Target, a bacterial PilZ domain-containing protein: MSDKAEDRRDSPRIPMRLKVRREGSSGDFEQHDGDLSLGGCAWQGTGWEQGARVEVRFSLPILPDEVEAKGEVLHVAQGGGLPSARVRFVDLPVESELAIARHLDEVQRGAGRP

Starting binder, a nanobody (VHH): EVQLVESGGGLVQPGGSLTLSCAASGSTFSISTMAWYRQAPGKKRELVAGIFSSGTATYMDSVKGRFTISRDNAKNSVYLQMNSLRAEDTAVYYCAALVRYSGGRGELYWGQGTLVTVSS

Predicted complex (target, then binder):
């Protein structure tokens, strides 16, 4: 079947409420409605520049606590509305990688377990 | 497609030991991360331990010091040595593998599960 080749071109992105701040900041997290993929996340907003290091937090229904991830802004895309910051996760621990992967699999398949 | 086959489950008394094994077959893809999850009746499936191809591993807190995950990259196999078993370790244990395809994509595969019962 050719479905796997087409379906595997890019990692899926799902809607996700993200808490974001600059890495090392003691300030409050900013909340954004964005998206999540295996390799990173994105949200719309001003004030983020390429190369910025960020702390990102989000909740997955399969975990009791928020996932805490570090990332780097890869670029800021200009759309018809607010700019979109796109972030790559950096040094993601094993457990966080697996949690994101499991959640994306469950959303895509609708069942979550074998 | 990748198939994962678990073995090694069974009935054991508290304080006992078991070794779980899982082999991935039918694939030429790179497996970046392998893991053991468990699910007790009425509970959500939880990560027990995971391991990168590099050998870097993580464990849930309640099993640290009792369980050891290891992998044999040449055989695409992962193992879980479970020592000092407790009643709360009773669950179906699932092997999982994150397979990387060319182009940077990943897909998570699951085994069918093997039952571990810890009971006096």

The site centred on a target helix bearing the nonpolar Val94, Leu98 and Ala101 among the charged Glu95, Glu97 and Arg102. Neighbouring target loops contributed Leu38 and the stretch around Arg9. The starting nanobody met this surface with all three CDR loops and part of its framework. Residues are numbered sequentially along each chain, and both chains had a Leu98.

Every structure and outcome described here was computed, and no affinity was measured. Each trial mutated the incumbent, the best design up to that point, and was compared with it.

## Trial 1: Leu108Phe

Binder Leu108, in CDR3, rested against target Ala101 and Arg102. With phenylalanine in its place, computed binding fell sharply, and the starting design remained the incumbent. The variant could not be placed reliably on the target. The larger, rigid ring may have been hard to accommodate in this particular sequence.

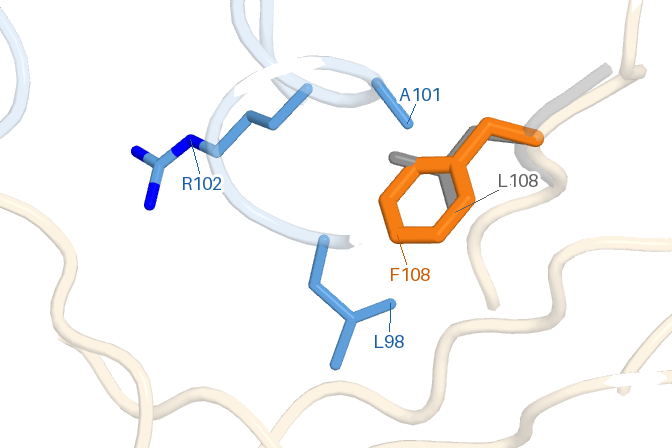
Leu108Phe is overlaid on the starting pose, with the old side chain gray, the new one orange, and target Leu98, Ala101 and Arg102 blue. Only one of the repeated predictions is pictured each time, with dashes for its possible hydrogen bonds; the discussion ignores those that don't recur across predictions.

## Trial 2: Ile51Phe + Arg100Lys

Ile51 in CDR2 only grazed target Val94, whereas Arg100 in CDR3 lay against target Leu38 and formed a salt bridge with Glu97. The calculation strongly disfavored the pair, which was dropped. No dependable model of the complex emerged. Lysine keeps the charge but lacks arginine's reach and broad hydrogen-bonding head, a plausible cost, although the added bulk at position 51 could equally have been responsible.

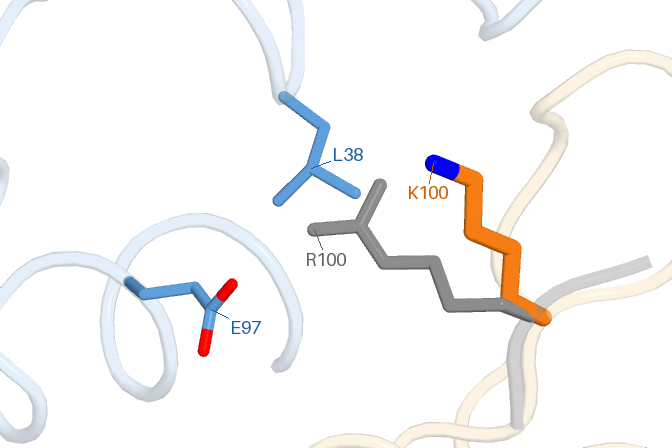
Arg100Lys is overlaid on the starting pose beside target Leu38 and Glu97.

## Trial 3: Arg105Ser + Gly106Ala

In CDR3, Arg105 leaned on target Arg9 and Asp10, and Gly106 brushed target Leu38. Computed binding went far down, so the incumbent stood. The bound geometry was uncertain, and the loss of a long side chain could not be separated here from the loss of a flexible glycine.

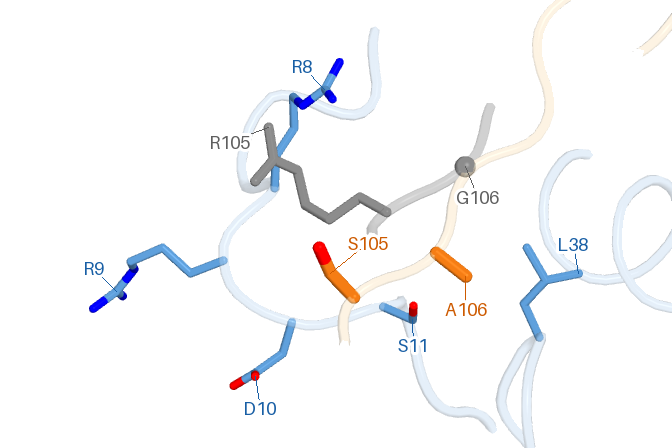
Arg105Ser + Gly106Ala is shown with target Arg9, Asp10, Ser11 and Leu38.

## Trial 4: Arg105Asp + Glu107Gly

These mutations reversed the charge of binder Arg105, next to target Arg9 and Asp10, and removed the side chain of binder Glu107, which had no consistent target contact. They were predicted to diminish binding greatly and were discarded. With no trustworthy pose, both repulsion from target Asp10 and a loosened CDR3 remained possible explanations.

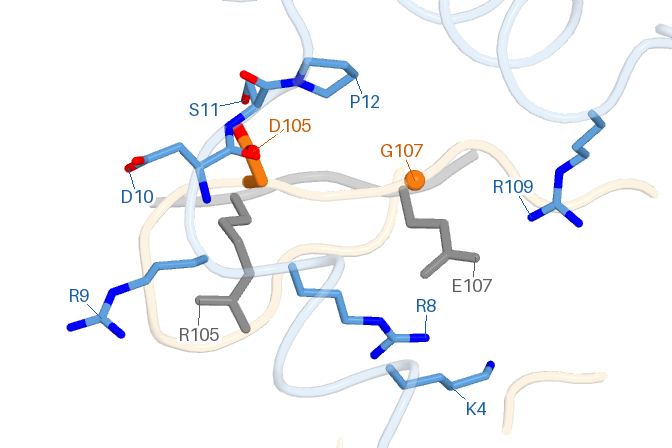
Arg105Asp + Glu107Gly is overlaid on the starting pose near target Lys4, Arg9, Asp10 and Arg109.

## Trial 5: Gly106Ser

Binder Gly106, in faint contact with target Leu38, was now mutated alone. Serine was heavily disfavored by the calculation and was not kept. The new contacts could not be established. Glycine allows backbone angles that other residues adopt poorly, so its role may have been to let CDR3 bend in a tight space.

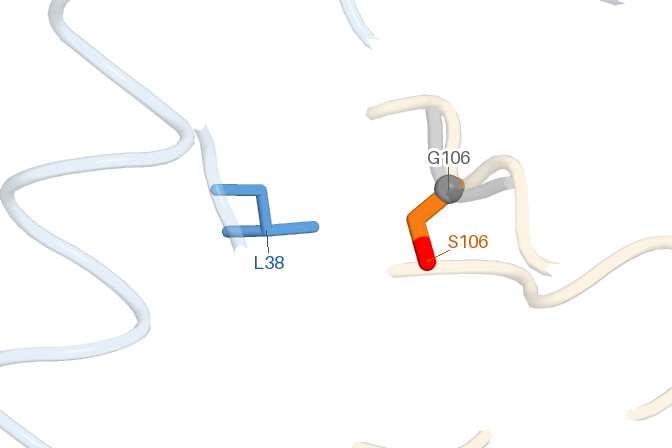
Gly106Ser is overlaid on the starting pose next to target Leu38.

## Trial 6: Arg105Glu + Leu108Trp

Two CDR3 contacts changed together: Arg105 against target Arg9 and Asp10, and Leu108 against target Ala101 and Arg102. A large drop in computed binding left the incumbent in place. The variant found no convincing position on the target. An acid near target Asp10 or a bulky indole against the helix might have interfered, but neither was tested alone.

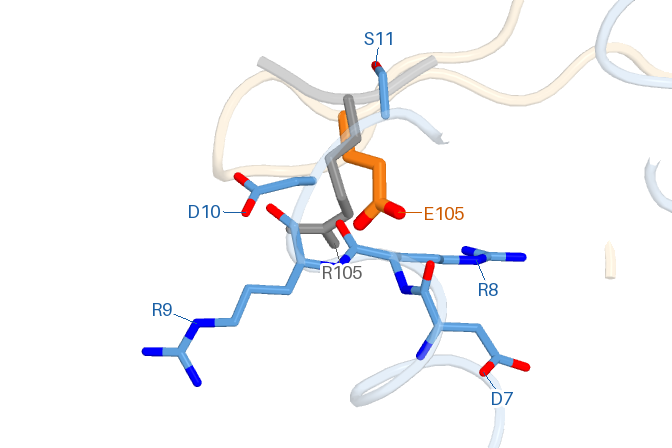
Arg105Glu is overlaid on the starting pose along the target stretch from Asp7 to Ser11.

## Trial 7: Gly50Ser + Glu107Ala

Gly50 in CDR2 lay just within reach of target Val94 and Leu98, while binder Glu107 had no regular partner on the target. The calculation strongly disfavored this combination, and it was set aside. Its binding mode was unresolved. Serine may have pushed a polar group into a nonpolar patch, or the glutamate may have been supporting the shape of CDR3.

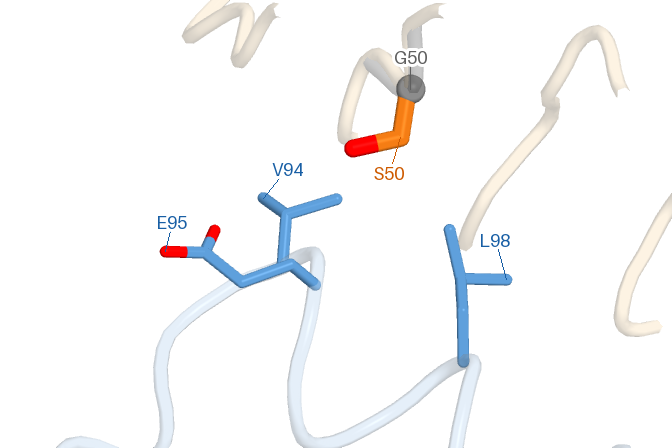
Gly50Ser is overlaid on the starting pose facing target Val94, Glu95 and Leu98.

## Trial 8: Gly50Tyr + Phe52Tyr

Tyrosines replaced two CDR2 residues: Gly50, which skimmed target Val94 and Leu98, and Phe52, which sat against Val94. Computed binding went down, though less steeply than in the preceding trials, and the incumbent was retained. The model was too uncertain to show why. A ring in place of glycine was the larger chemical change, but the extra hydroxyl at position 52 could also have mattered.

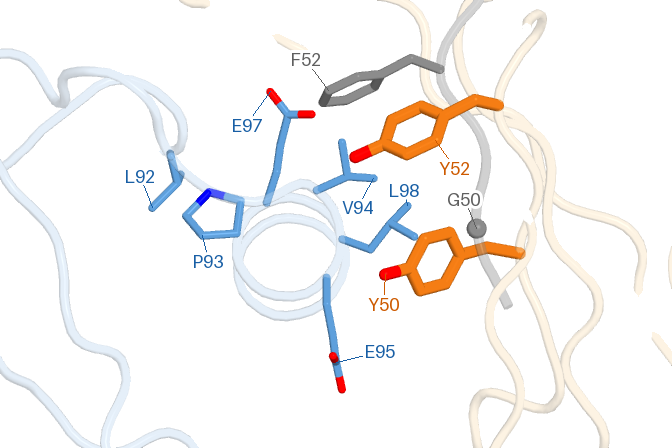
Gly50Tyr + Phe52Tyr is shown with target Leu92, Val94, Glu97 and Leu98.

## Trial 9: Tyr109Glu

Tyr109, at the end of CDR3, made no sustained contact with the target. Glutamate there was predicted to diminish binding severely and was not carried forward. No reliable pose resulted, and direct contacts did not explain the loss. The aromatic ring may have braced the loop from within the nanobody.

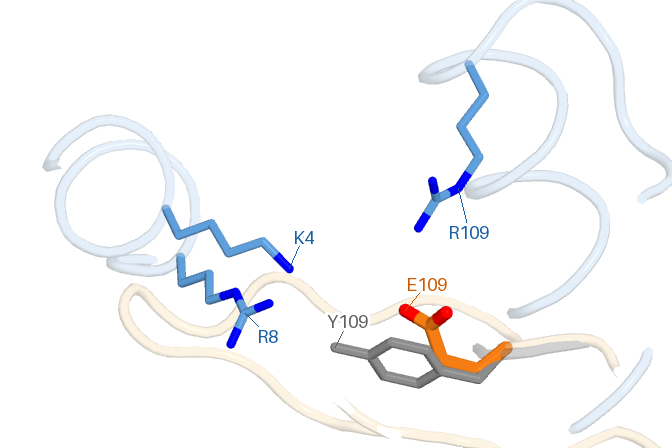
Tyr109Glu is overlaid on the starting pose with target Lys4, Arg8 and Arg109.

## Trial 10: Leu98Asp + Arg100Leu

Binder Leu98, in CDR3, touched target Glu97 and Ala101, while binder Arg100 paired with the same glutamate and met target Leu38. Computed binding fell a long way, and the starting design stayed. The complex could not be modelled with confidence, but electrostatics offered a likely reason: together the mutations removed a positive partner of target Glu97 and placed a negative charge beside it.

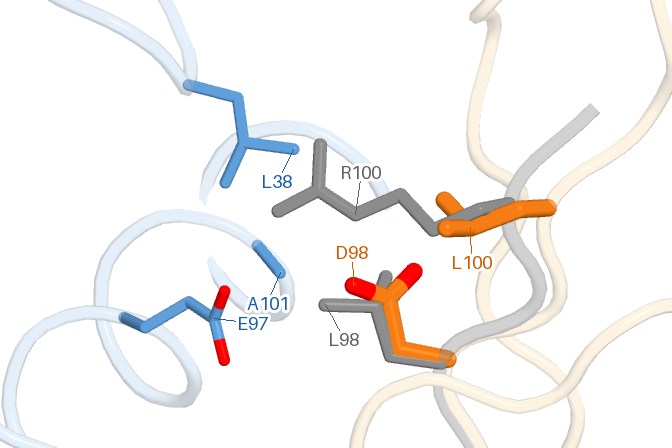
Leu98Asp + Arg100Leu is overlaid on the starting pose beside target Leu38, Glu97 and Ala101.

## Trial 11: Phe52Arg

Phe52 in CDR2 made a nonpolar contact with target Val94. Arginine was predicted to boost binding greatly, and this variant became the incumbent.

Binder Arg52 still lay against target Val94, but also formed a salt bridge with Glu97 and a hydrogen bond to the backbone of Leu92. Arginine probably suited this spot because its hydrocarbon stem could cover the valine while its charged tip reached polar partners that phenylalanine could not use. Elsewhere, the backbone of binder Gly103 gained a hydrogen bond to target Ser11, and binder Trp110 lost contact with target Arg102.

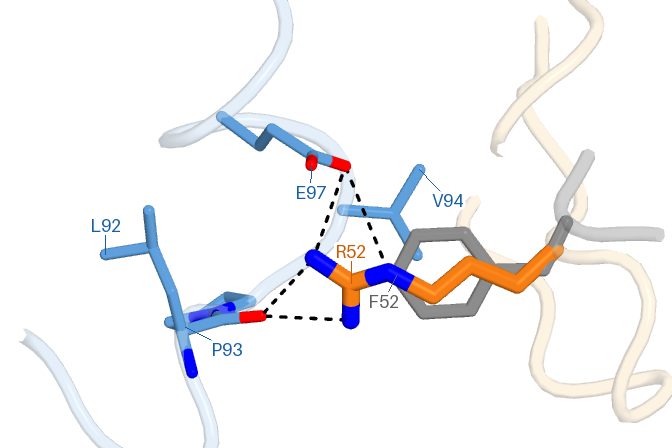
Phe52Arg is shown with target Leu92, Pro93, Val94 and Glu97.

## Trial 12: Leu98Ser

In the Arg52 incumbent, binder Leu98 nestled against target Glu97 and Ala101. The calculation disfavored serine, so leucine stayed.

Ser98 hydrogen-bonded to target Glu97 but no longer reached Ala101, and the pose shifted. Binder Ala35 and Tyr37 gained contacts with target Leu98, and Tyr37 also met Arg102. Meanwhile binder Leu47, Gly103 and Leu108 lost their links to target Glu95, Ser11 and Arg102, respectively. The new interactions apparently did not repay the lost packing.

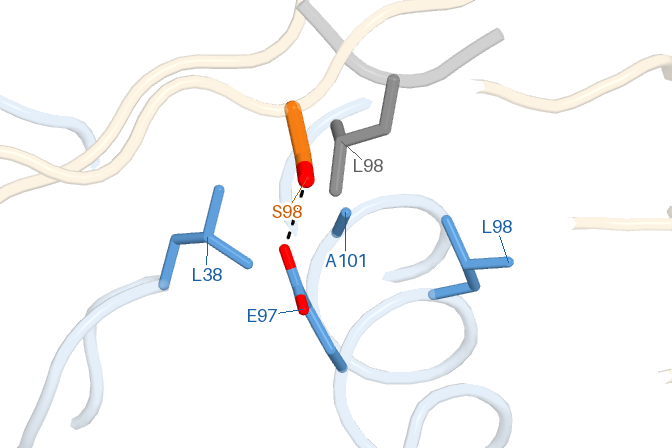
Binder Leu98Ser is shown with target Leu38, Glu97, Leu98 and Ala101.

## Trial 13: Leu98Tyr

The same binder leucine, against target Glu97 and Ala101, was enlarged to tyrosine. Computed binding dropped steeply, and the incumbent was unchanged.

Tyr98 touched both of those residues, but binder Arg100 left target Leu38 and binder Gly103 lost its bond to target Ser11. Binder Ala35 gained contact with target Leu98, while framework Arg45 came up against the like-charged target Arg102. The ring seemed too large for the space, keeping its own contacts at the expense of others.

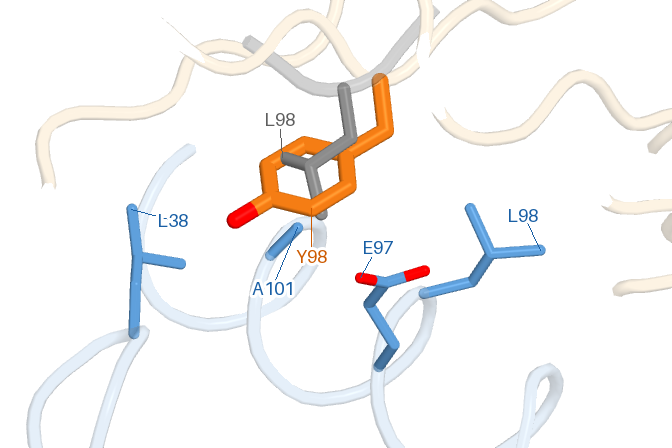
Binder Leu98Tyr is shown among target Leu38, Glu97, Leu98 and Ala101.

## Trial 14: Thr58Tyr

Thr58 in CDR2 contacted target Val94 and Glu95 and hydrogen-bonded to the latter. With tyrosine, computed binding went up, and Tyr58 joined Arg52 in the incumbent. The ring lay on the same two target residues without that hydrogen bond. Broader coverage of the valine and the glutamate's hydrocarbon stem was probably worth more than the polar contact.

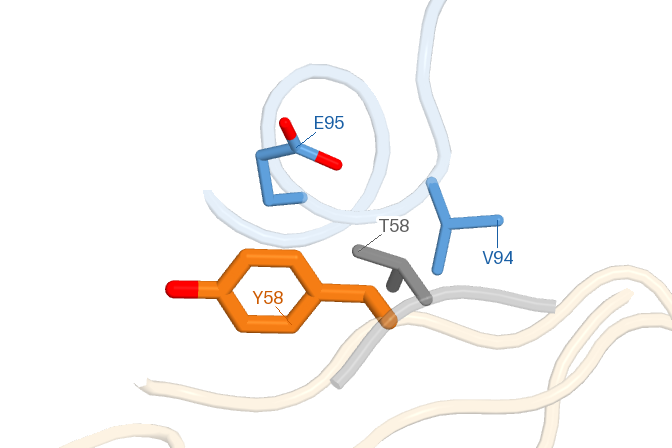
Thr58Tyr is shown beside target Val94 and Glu95.

## Trial 15: Arg105Gly

In this incumbent, binder Arg105 made only glancing contact with target Asp10, Ser11 and Pro12. Removing its side chain left computed binding about level, and the mutation was not adopted.

Gly105 formed a backbone-to-backbone hydrogen bond with target Arg9. Binder Tyr101 also reached Arg9, and the two chains' Leu98 residues met, while binder Thr33 lost its hydrogen bond to target Glu97. These changes may have balanced, and the arginine side chain appeared dispensable in this background.

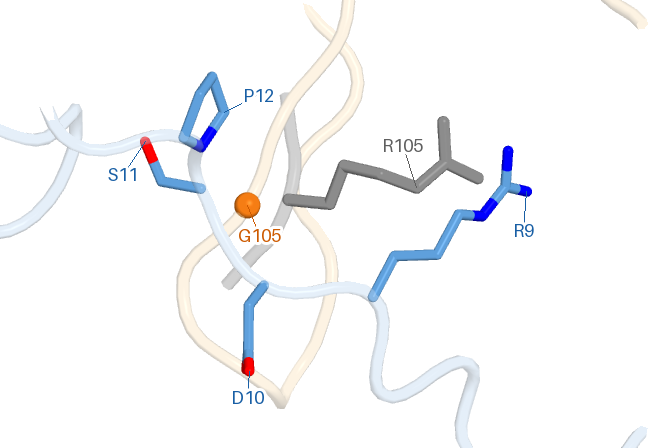
Arg105Gly is shown with target Arg9, Asp10, Ser11 and Pro12.

## Trial 16: Thr33Ile + Leu108Phe

Thr33 in CDR1 hydrogen-bonded to target Glu97 and touched target Leu98, while binder Leu108 now rested only on target Arg102. The pair was favored by the calculation, and both mutations entered the incumbent.

Ile33 gave up the hydrogen bond and spread across target Val94, Glu97 and Leu98. Phe108 spanned target Ala101, Arg102 and Asp105. Wider packing along the helix was the likely benefit, although neither mutation could be credited separately. Leu108Phe alone had been strongly disfavored in the starting design, so its effect probably depended on the residues around it.

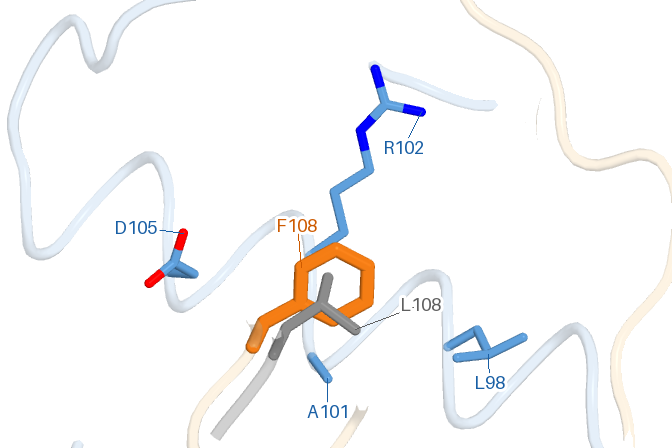
Leu108Phe is shown with target Leu98, Ala101, Arg102 and Asp105.

## Trial 17: Arg105Lys

Binder Arg105 now lay against target Ser11 and hydrogen-bonded to it through the backbone. Lysine made little difference to computed binding, so arginine remained. Lys105 kept the backbone bond, touched target Arg9 and Asp10, and formed a salt bridge with Asp10, while binder Gly103 lost its bond to Ser11. That loss may have offset the salt bridge, or this loop contact may simply have contributed little.

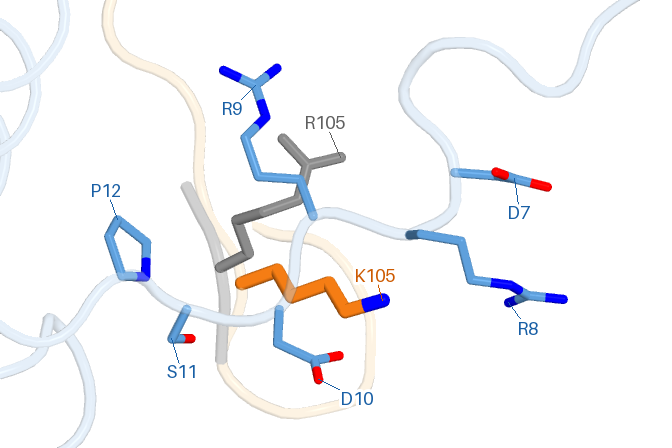
Arg105Lys is shown along the target stretch from Asp7 to Pro12.

## Trial 18: Tyr58Met + Leu98Phe

Binder Tyr58 covered target Val94 and Glu95, and binder Leu98 met target Glu97 and Ala101. The two mutations were predicted to diminish binding and were not kept.

Both new residues retained those contacts, and Phe98 also reached target Leu38. However, binder Arg100 lost Leu38, binder Ala35 lost target Leu98, and binder Arg105 lost its backbone bond to target Ser11. The resemblance to Leu98Tyr suggested crowding by the ring, though a cost from methionine could not be excluded.

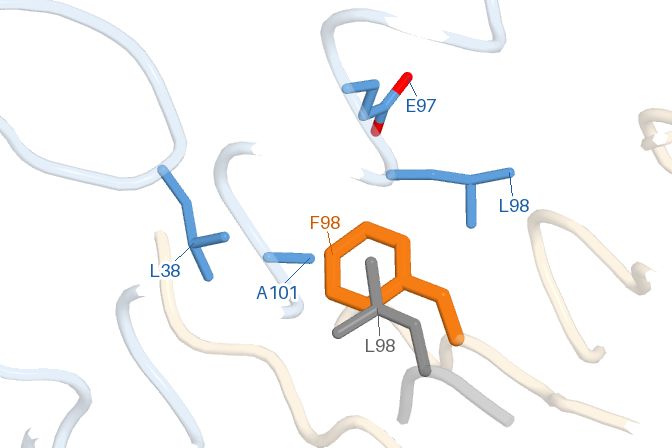
Binder Leu98Phe is shown with target Leu38, Glu97, Leu98 and Ala101.

## The resulting design

The best design in the series carried Thr33Ile + Phe52Arg + Thr58Tyr + Leu108Phe. The calculation favored it far above the start and modelled its interface with confidence.

Its sequence: EVQLVESGGGLVQPGGSLTLSCAASGSTFSISIMAWYRQAPGKKRELVAGIRSSGTAYYMDSVKGRFTISRDNAKNSVYLQMNSLRAEDTAVYYCAALVRYSGGRGEFYWGQGTLVTVSS

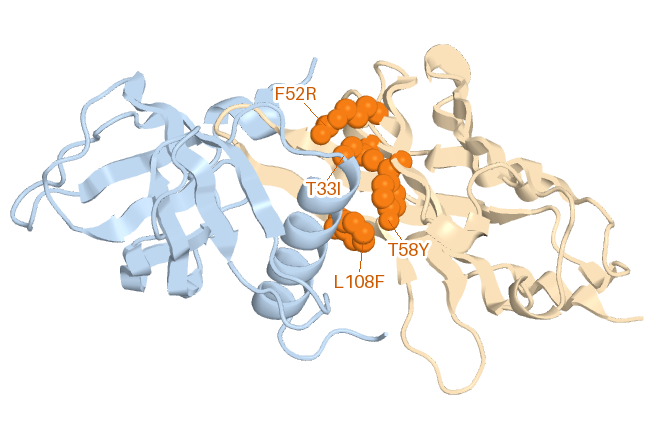
The whole final complex is shown with the target pale blue, the binder pale orange, and the side chains that differ from the start as orange spheres.

## What the predictions favored

The predictions favored a binder that covered the target helix with nonpolar surface and met target Glu97 with positive charge. Binder Arg52 and Arg100 each did two jobs, pairing with that glutamate while lying against target Val94 and Leu38, respectively. Tyrosine was preferred to threonine at binder position 58, and Ile33 with Phe108 was favored as a pair once Arg52 and Tyr58 were present. Binder Ala35, Arg45, Leu47 and Trp110 completed the contact with the helix but were never varied.

At binder position 98, the medium-sized, nonpolar leucine ranked above both a small polar residue and the variants bearing aromatic rings. Binder position 105 tolerated glycine or lysine in the later designs. The predictions argued against replacing Gly106 with serine or Tyr109 with glutamate, although these binder residues had little or no contact with the target. They also cautioned against side chains at binder position 50, replacement of Arg100 or Glu107, and acids facing target Glu97 or Asp10, though that evidence came only from paired mutations.